Target, a DUF2141 domain-containing protein from Methylotenera: MKTYKLLLAVCMAFFSLAATAQDAFRLSVNLEQVKNNKGNIFVELYSDPATFRKSAKAFKIIKTQAVEGASNVTFENLAAGTYAVLTYHDEDGNNEMNKRFGMIPTEGYGLSNNPKVMGPPSFKDSQFEVRQDTEISIHFNY

Starting design, a 76-residue minibinder: SDNLTVVYDRDGNIEEVYGDDPFARLIRRIMRRNRYRGRYSRRVQRILKRLVDIYDYLYDRYGPEFFRRLRRRLRR

Here is the predicted structure of the unmutated complex.
């Protein structure tokens, strides 16, 4: 009896977990007010508040060529969860993320939710939920 | 889109590449042929990163015209 019921419970748990993994979501990020076509834009996706704004610890990073005005990038296959986006405009095109002491970018930047905060941005101010295919817009600040 | 777009995972490894030019298509072909259980070996990652660096250099140096010429040579 116990091996049958245990096997059934494990199968049901595995099925539920597999079903959740199959519901991978798309996050579309509109990049707005980009100053020029110079260099690249980096879009950093964070899933862990403890790692926010620590570039080497981003969950995913998109690098794309800068397009003046507006453009769009997409993260595919995201699990349901809480995320935040930090984006940079690397105008010199050296393919390096220019950070001073892990602090404020020296070039154009943007944050999900476009928060108006005094001091260092927090994960809480930029966080949003992904529970279905989601679209957000981020305004660059120069 | 006509620009090379690269997605990096948390380890700084290339996960996906997008773009319509022949160089991007070549990179994606290499990725398809060398993907194992959703990943690439460290050697393949090194090759992919080098190809991305070459793309960036060529685009900066020669612009879209180089990639039009490359299309004729690759014939795919």
């Amino acid at each position: 009896m116990k091996t049958y019921k245990l096997l059934l419970a494990v199968c049901m748990a595995f099925f539920s977990l597999a079903a959740t993994a199959q519901d991978a979501f798309r996050l579309s990020v509109n990049l707005e007010q980009v100053k020029n076509n110079k260099g690249n834009i980096f879009v950093e996706l964070y899933s862990d508040p403890a790692t926010f704004r620590k570039s080497a610890k981003a969950f995913k990073i998109i690098k794309t060529q800068a397009v003046e005005g507006a453009s769009n990038v997409t993260f595919e296959n995201l699990a349901a969860g809480t995320y935040a986006v930090l984006t940079y405009h690397d105008e010199d095109g050296n393919n390096e993320m220019n950070k001073r002491f892990g602090m404020i970018p020296t070039e154009g930047y943007g944050l999900s939710n476009n928060p108006k905060v005094m001091g260092p941005p927090s994960f809480k101010d930029s966080q949003f939920e992904v529970r279905q295919d989601t679209e957000i817009s981020i305004h660059f600040n120069y | 889109s006509d620009n090379l777009t690269v997605v990096y995972d948390r380890d700084g490894n290339i996960e996906e590449v997008y773009g319509d030019d022949p160089f991007a298509r070549l990179i994606r072909r290499i990725m398809r042929r060398n993907r194992y259980r959703g990943r690439y070996s460290r050697r393949v990652q090194r090759i992919l990163k080098r190809l991305v660096d070459i793309y960036d250099y060529l685009y900066d140096r020669y612009g879209p015209e180089f990639f039009r010429r490359l299309r004729r040579r690759l014939r795919r």

The site centers on the target strand running from F59 to Q65. The binder's first strand and the following loop pair with it through backbone hydrogen bonds, from V6, Y8 and R10 to target K63, I61 and F59 respectively. Binder T5 hydrogen-bonds to target T64, binder V7 rests against target I62, and binder N3 and Y59 lie against target Q65. Salt bridges join binder E15 to target K60 and binder D56 to target K63.

All structures and binding outcomes here are computed, and none has been checked by experiment. Mutations are always in the binder, and each trial is compared with the working design, the best so far.

## Trial 1: R37 and Y55

R37->G/Y55->H improves predicted binding. On the binder's second helix, Y55 has no lasting target contact, whereas histidine lies against target Q65 and hydrogen-bonds to it. A compact polar ring suits a glutamine amide, so this is the likelier source of the gain, although the non-contacting loop mutation at 37 could contribute. Both enter the working design.

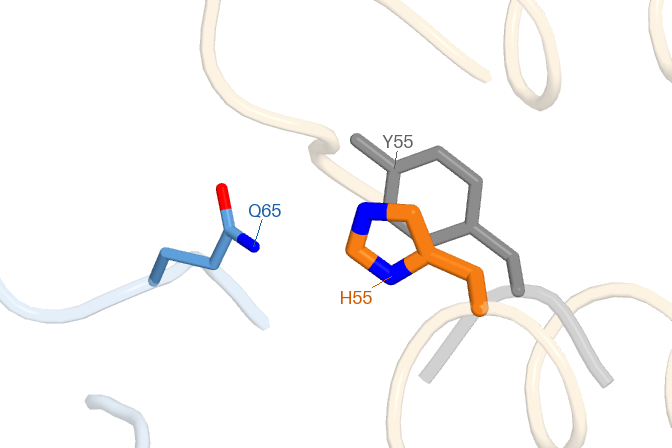
Y55->H beside target Q65, with the old side chain in gray, the new one in orange and target residues in blue. Each close-up shows one of several predicted models, with close polar atoms joined by dashes; the text counts only contacts that most of the models share.

## Trial 2: L4 and T5

With L4->I/T5->I, predicted binding is reduced. Loop position 4 keeps its backbone hydrogen bond to target Q65. On the strand, however, isoleucine lacks the hydroxyl that T5 offers target T64, and it only grazes target I62, K63 and T64. Binder H55 also loses its bond to Q65. The missing polar contacts plausibly explain the drop, and the working design stays.

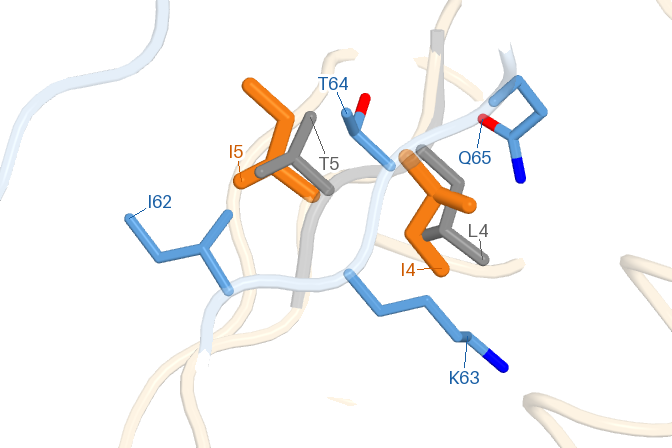
L4->I/T5->I with target I62, K63, T64 and Q65.

## Trial 3: L4 and V52

L4->I/V52->K reduces predicted binding sharply. I4 again keeps the backbone bond, but the lysine on helix 2 puts a positive charge near target K63, which valine only brushes. Binder Y8 loses contact with K63, and binder H55 its bond to target Q65. Repulsion is a reasonable suspect, though I4 may share the blame.

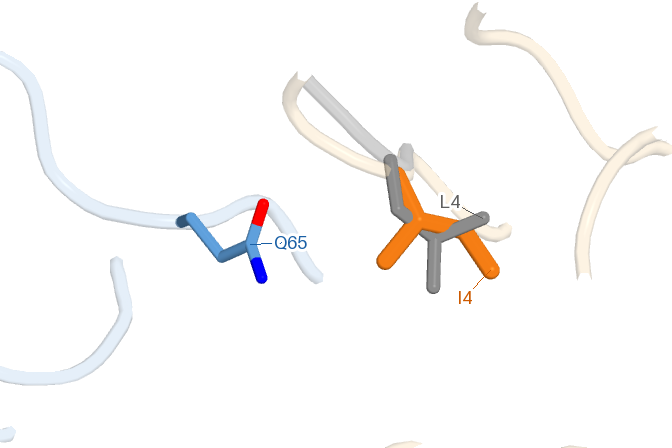
L4->I next to target Q65.

## Trial 4: R10 and E16

Predicted binding is essentially unchanged by R10->F/E16->A. Phenylalanine in the loop leans on target K57 instead of F59 but preserves the backbone bond to F59, which may matter more than the side chain. Position 16, on the second strand, has no steady target contact either way. Neither mutation is kept.

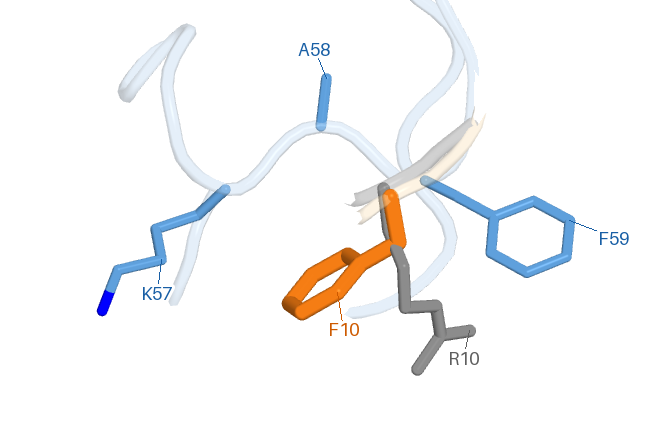
R10->F with target K57, A58 and F59.

## Trial 5: N3 and E16

N3->S/E16->D leaves predicted binding about where it was. The shorter serine gives up N3's packing against target Q65 and only skims T64, Q65 and V67, while position 16 still contributes no contact. Binder D56 gains a hydrogen bond to Q65, perhaps offsetting a small loss. The working design retains N3 and E16.

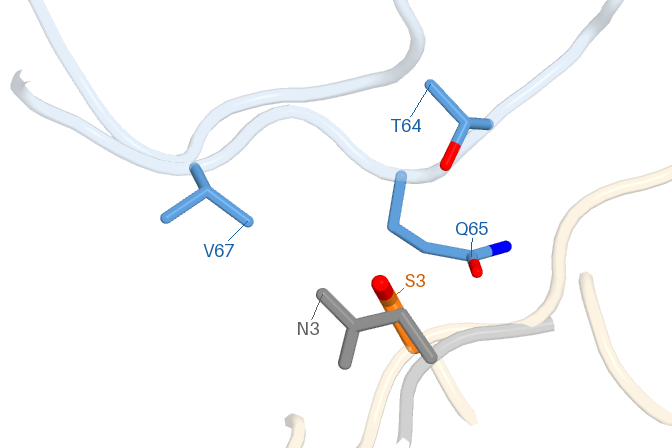
N3->S near target T64, Q65 and V67.

## Trial 6: N3 and Y40

Predicted binding improves with N3->R/Y40->V. Where asparagine rests only against target Q65, arginine stretches across target T64, Q65 and V67 and hydrogen-bonds to T64 and the backbone of N72. Its long chain can cover surface while its tip donates hydrogen bonds. That probably accounts for the gain, since loop position 40 makes no steady contact, but the two are not tested separately. Both are carried forward.

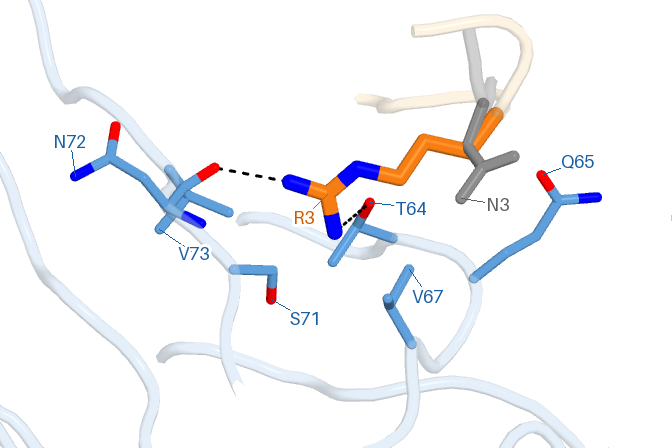
N3->R among target T64, Q65, V67, S71, N72 and V73.

## Trial 7: R3 and D9

R3->Q/D9->T greatly reduces predicted binding. Glutamine still bonds to target T64 and contacts Q65, but no longer engages V67 or N72. Loop position 9 just brushes target F59 before and after, yet its neighbors suffer: binder Y8 stops packing against target I61, and binder R10 loses both its backbone bond and its packing with F59. Both ends of the paired strand seem to loosen.

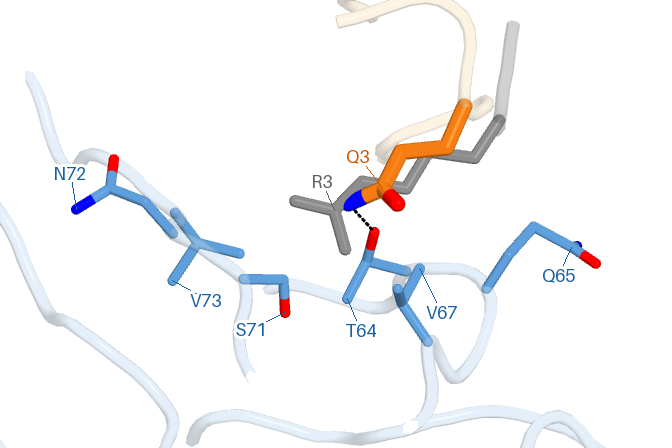
R3->Q with target T64, Q65, V67, S71, N72 and V73.

## Trial 8: L4 and H55

The pair L4->M/H55->Y reduces predicted binding. Methionine loses the backbone bond to target Q65 and only grazes target K63 and T64. The restored tyrosine again makes no lasting contact, giving up histidine's bond and packing with Q65. This fits trial 1, although either mutation could be responsible.

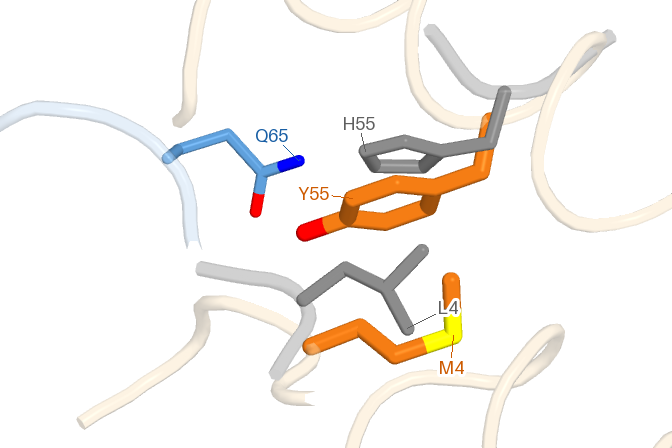
L4->M/H55->Y around target Q65.

## Trial 9: T5 and H55

Predicted binding is much reduced by T5->I/H55->L. I5 sits against target T64 without the hydrogen bond, and L55 has no steady contact with target Q65. New hydrogen bonds, from the binder's L4 backbone to T64 and its D56 to Q65, do not rescue the design. Purely hydrophobic side chains seem a poor match for these polar partners.

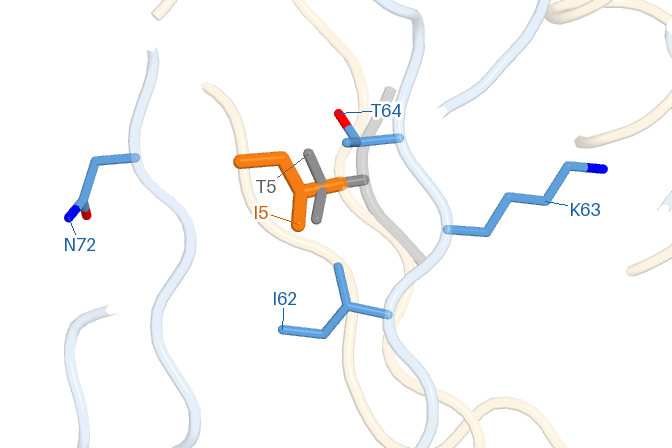
T5->I with target I62, K63, T64 and N72.

## Trial 10: V7 and Y8

V7->I/Y8->F lowers predicted binding. These conservative strand mutations add a carbon at 7 and remove a hydroxyl at 8. I7 still meets target I62, and F8 keeps the backbone bond to target I61 and the packing against I61 and K63. The contacts do not explain the loss.

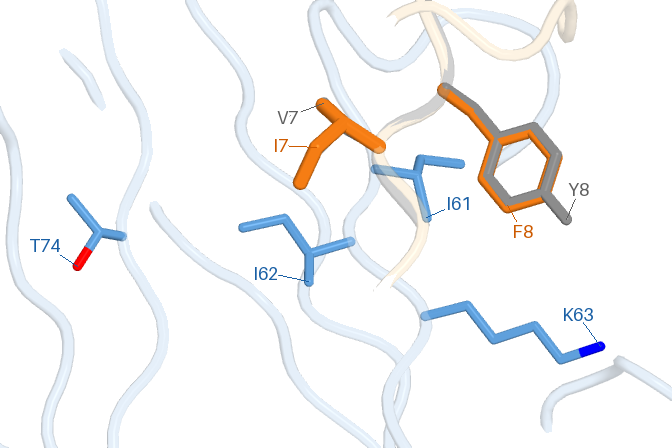
V7->I/Y8->F alongside target I61, I62, K63 and T74.

## Trial 11: L4 and D56

With L4->P/D56->L, predicted binding falls steeply. Proline has no backbone NH and restricts the loop, and the bond from position 4 to target Q65 disappears. Neighboring R3 lets go of target T64 and N72, bonding to target N40 instead. On helix 2, leucine replaces the salt bridge to target K63 with nonpolar contact. The rearranged loop may well be the larger problem.

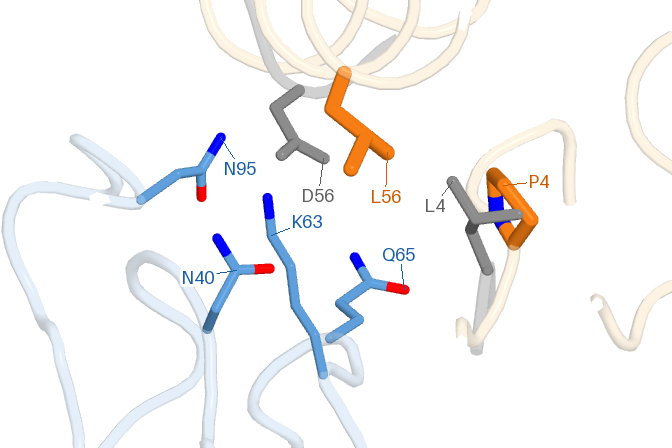
L4->P/D56->L with target N40, K63, Q65 and N95.

## Trial 12: R3 and V6

R3->L/V6->G reduces predicted binding severely. The complex cannot be modelled with confidence, so there are no new contacts to interpret. Leucine cannot form arginine's side-chain hydrogen bonds, and flexible glycine may destabilize the strand where V6 pairs with target K63, but both explanations are guesses from chemistry.

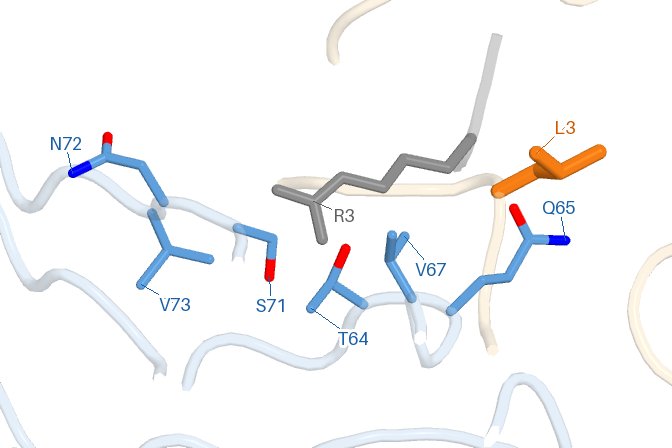
R3->L, laid onto the earlier design's pose, with target T64, Q65, V67, S71, N72 and V73.

## Trial 13: Y8 and H55

Y8->V/H55->Q gives reduced predicted binding. Valine keeps the backbone bond to target I61 but loses the ring's packing against I61 and K63. Similarly, Q55 bonds to target Q65 without histidine's packing. Binder D56 gains a bond to Q65, while binder R3 no longer lies against target T64. Keeping hydrogen bonds apparently does not make up for covering less surface.

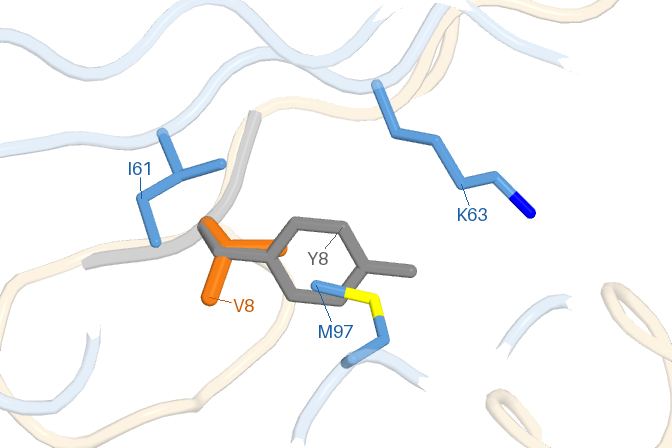
Y8->V beside target I61, K63 and M97.

## Trial 14: L4 and V52

Predicted binding drops a long way with L4->G/V52->L. Glycine loses the backbone bond to target Q65, and L52 lacks even valine's light contact with target K63. Binder R3 stops packing against target T64 and Q65, and binder H55 loses its hydrogen bond. One reading is that L4 helps hold this end of the binder in shape.

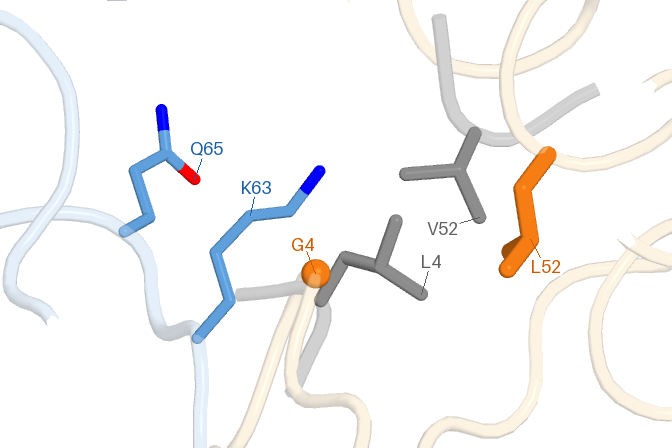
L4->G/V52->L near target K63 and Q65.

## Trial 15: R3 and D56

R3->H/D56->L leaves predicted binding roughly unchanged. Histidine rests against target Q65 and V67 without arginine's hydrogen bonds, and binder H55 loses its bond to Q65. L56 again lies against target K63, but now binder D53 takes over the salt bridge, and binder D60 bonds to the backbone of target G39. These replacements may compensate, and the result points toward proline as the main trouble in trial 11. Neither mutation is adopted.

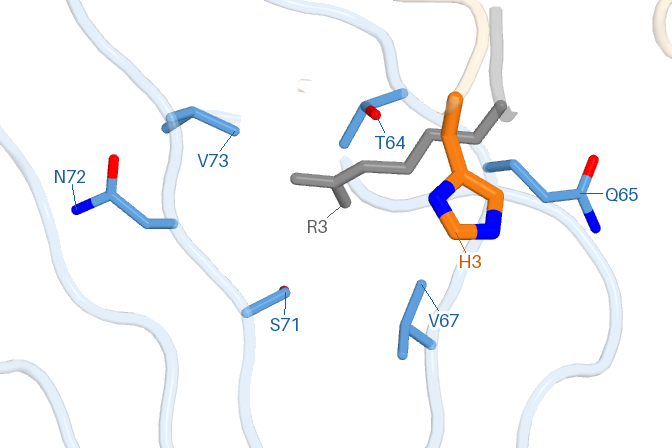
R3->H with target T64, Q65, V67, S71, N72 and V73.

## Trial 16: D21 and D60

With D21->N/D60->Q, predicted binding is improved. Loop position 21 makes no steady contact, and position 60 on helix 2 only skims target D92 and G93 with either side chain. Binder R3 even loses its packing against target T64, and binder H55 its bond to target Q65, so the contacts do not explain the gain. Removing a negative charge near D92 might ease repulsion. Both mutations join the working design.

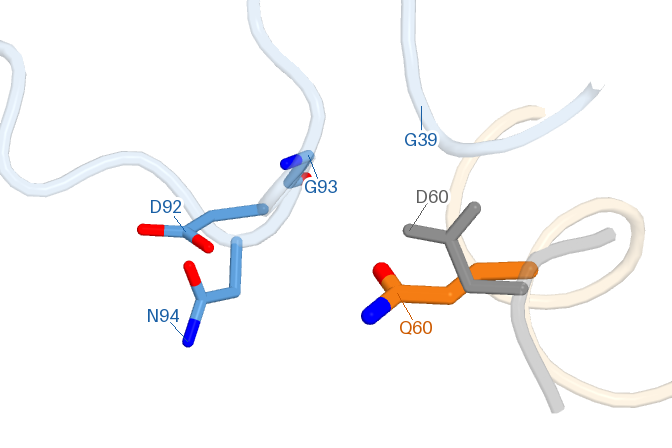
D60->Q with target G39, D92, G93 and N94.

## Trial 17: D9 and D56

D9->Q/D56->T reduces predicted binding. Threonine offers target K63 a neutral hydrogen bond in place of the salt bridge, and this time no substitute bridge appears. Q9 grazes target F59 much as D9 does, but binder R10 loses its packing there, echoing trial 7. Binder R3 also loses its bond to target T64, so several small losses may add up.

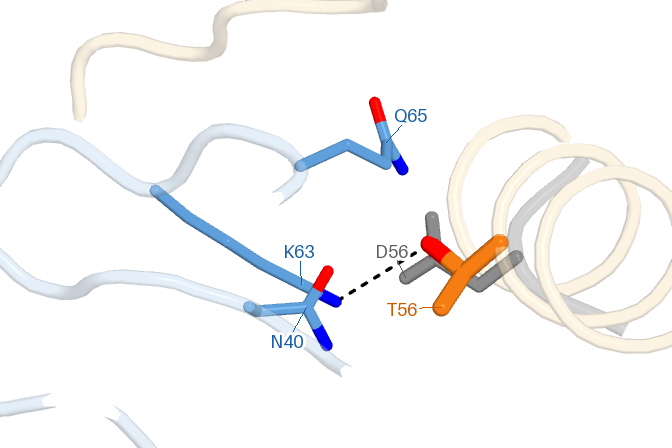
D56->T with target N40, K63 and Q65.

## Trial 18: L4 and Y8

Predicted binding is strongly reduced by L4->A/Y8->W. Both backbone bonds survive, to target Q65 and I61, and tryptophan extends its packing from I61 to target M97. The contacts therefore give no clear reason. Shrinking L4 or enlarging Y8 could disturb the binder's own packing.

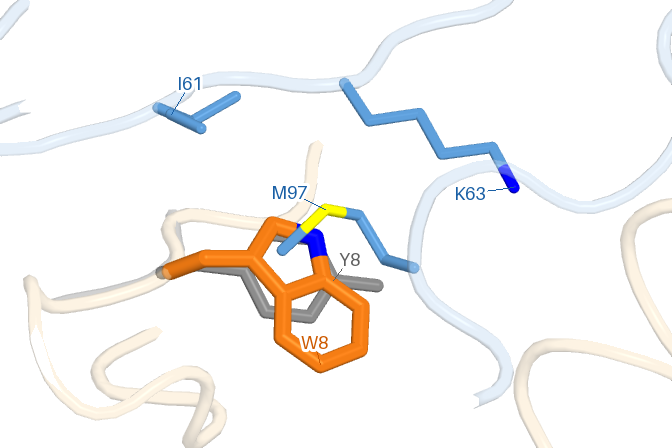
Y8->W beside target I61, K63 and M97.

## Trial 19: V52 and Y59

V52->L/Y59->E results in reduced predicted binding. L52 again loses the slight contact with target K63. Further along helix 2, glutamate stays against target Q65 and adds a hydrogen bond. The extra bond is evidently not enough, perhaps because the aromatic ring or the smaller valine fits better. The working design stays.

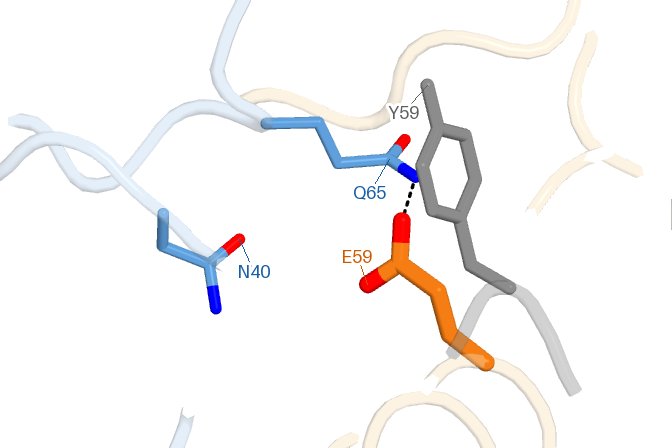
Y59->E with target N40 and Q65.

## What the target wants

The best design comes from trial 16. It carries N3->R/D21->N/R37->G/Y40->V/Y55->H/D60->Q, with a confidently modelled interface and predicted binding greatly improved over the start.

Final design: SDRLTVVYDRDGNIEEVYGDNPFARLIRRIMRRNRYGGRVSRRVQRILKRLVDIHDYLYQRYGPEFFRRLRRRLRR

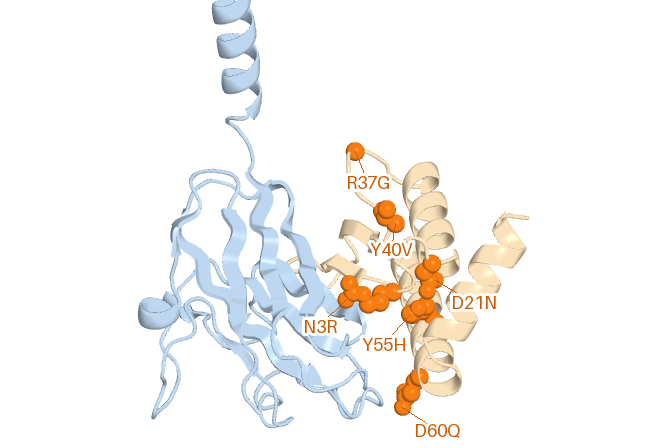
The whole final complex, with the target in pale blue, the binder in pale orange and side chains that differ from the start as orange spheres.

The predictions favor an intact strand pairing, with the backbones of binder L4, V6, Y8 and R10 bonded to target Q65, K63, I61 and F59. Along it they favor threonine at 5 for target T64, valine at 7 for target I62 and tyrosine at 8 for target I61. Position 10 tolerates phenylalanine. Every variant replacing L4, Y8 or D9 does worse, though always with a second mutation present.

Around target Q65, they favor side chains that both pack and offer polar groups: arginine at binder position 3, with histidine a possible alternative, histidine at 55 and tyrosine at 59. H55 appears useful even without its hydrogen bond. Acidic partners suit the target's lysines, with binder D56 or possibly D53 meeting K63, and the untested E15 meeting K60. Neutral glutamine at binder position 60 may suit the patch near target D92.

The predictions argue against positive charge beside target K63, purely hydrophobic residues at binder positions 5 and 55, and glycine or proline in the segment that pairs with the target strand.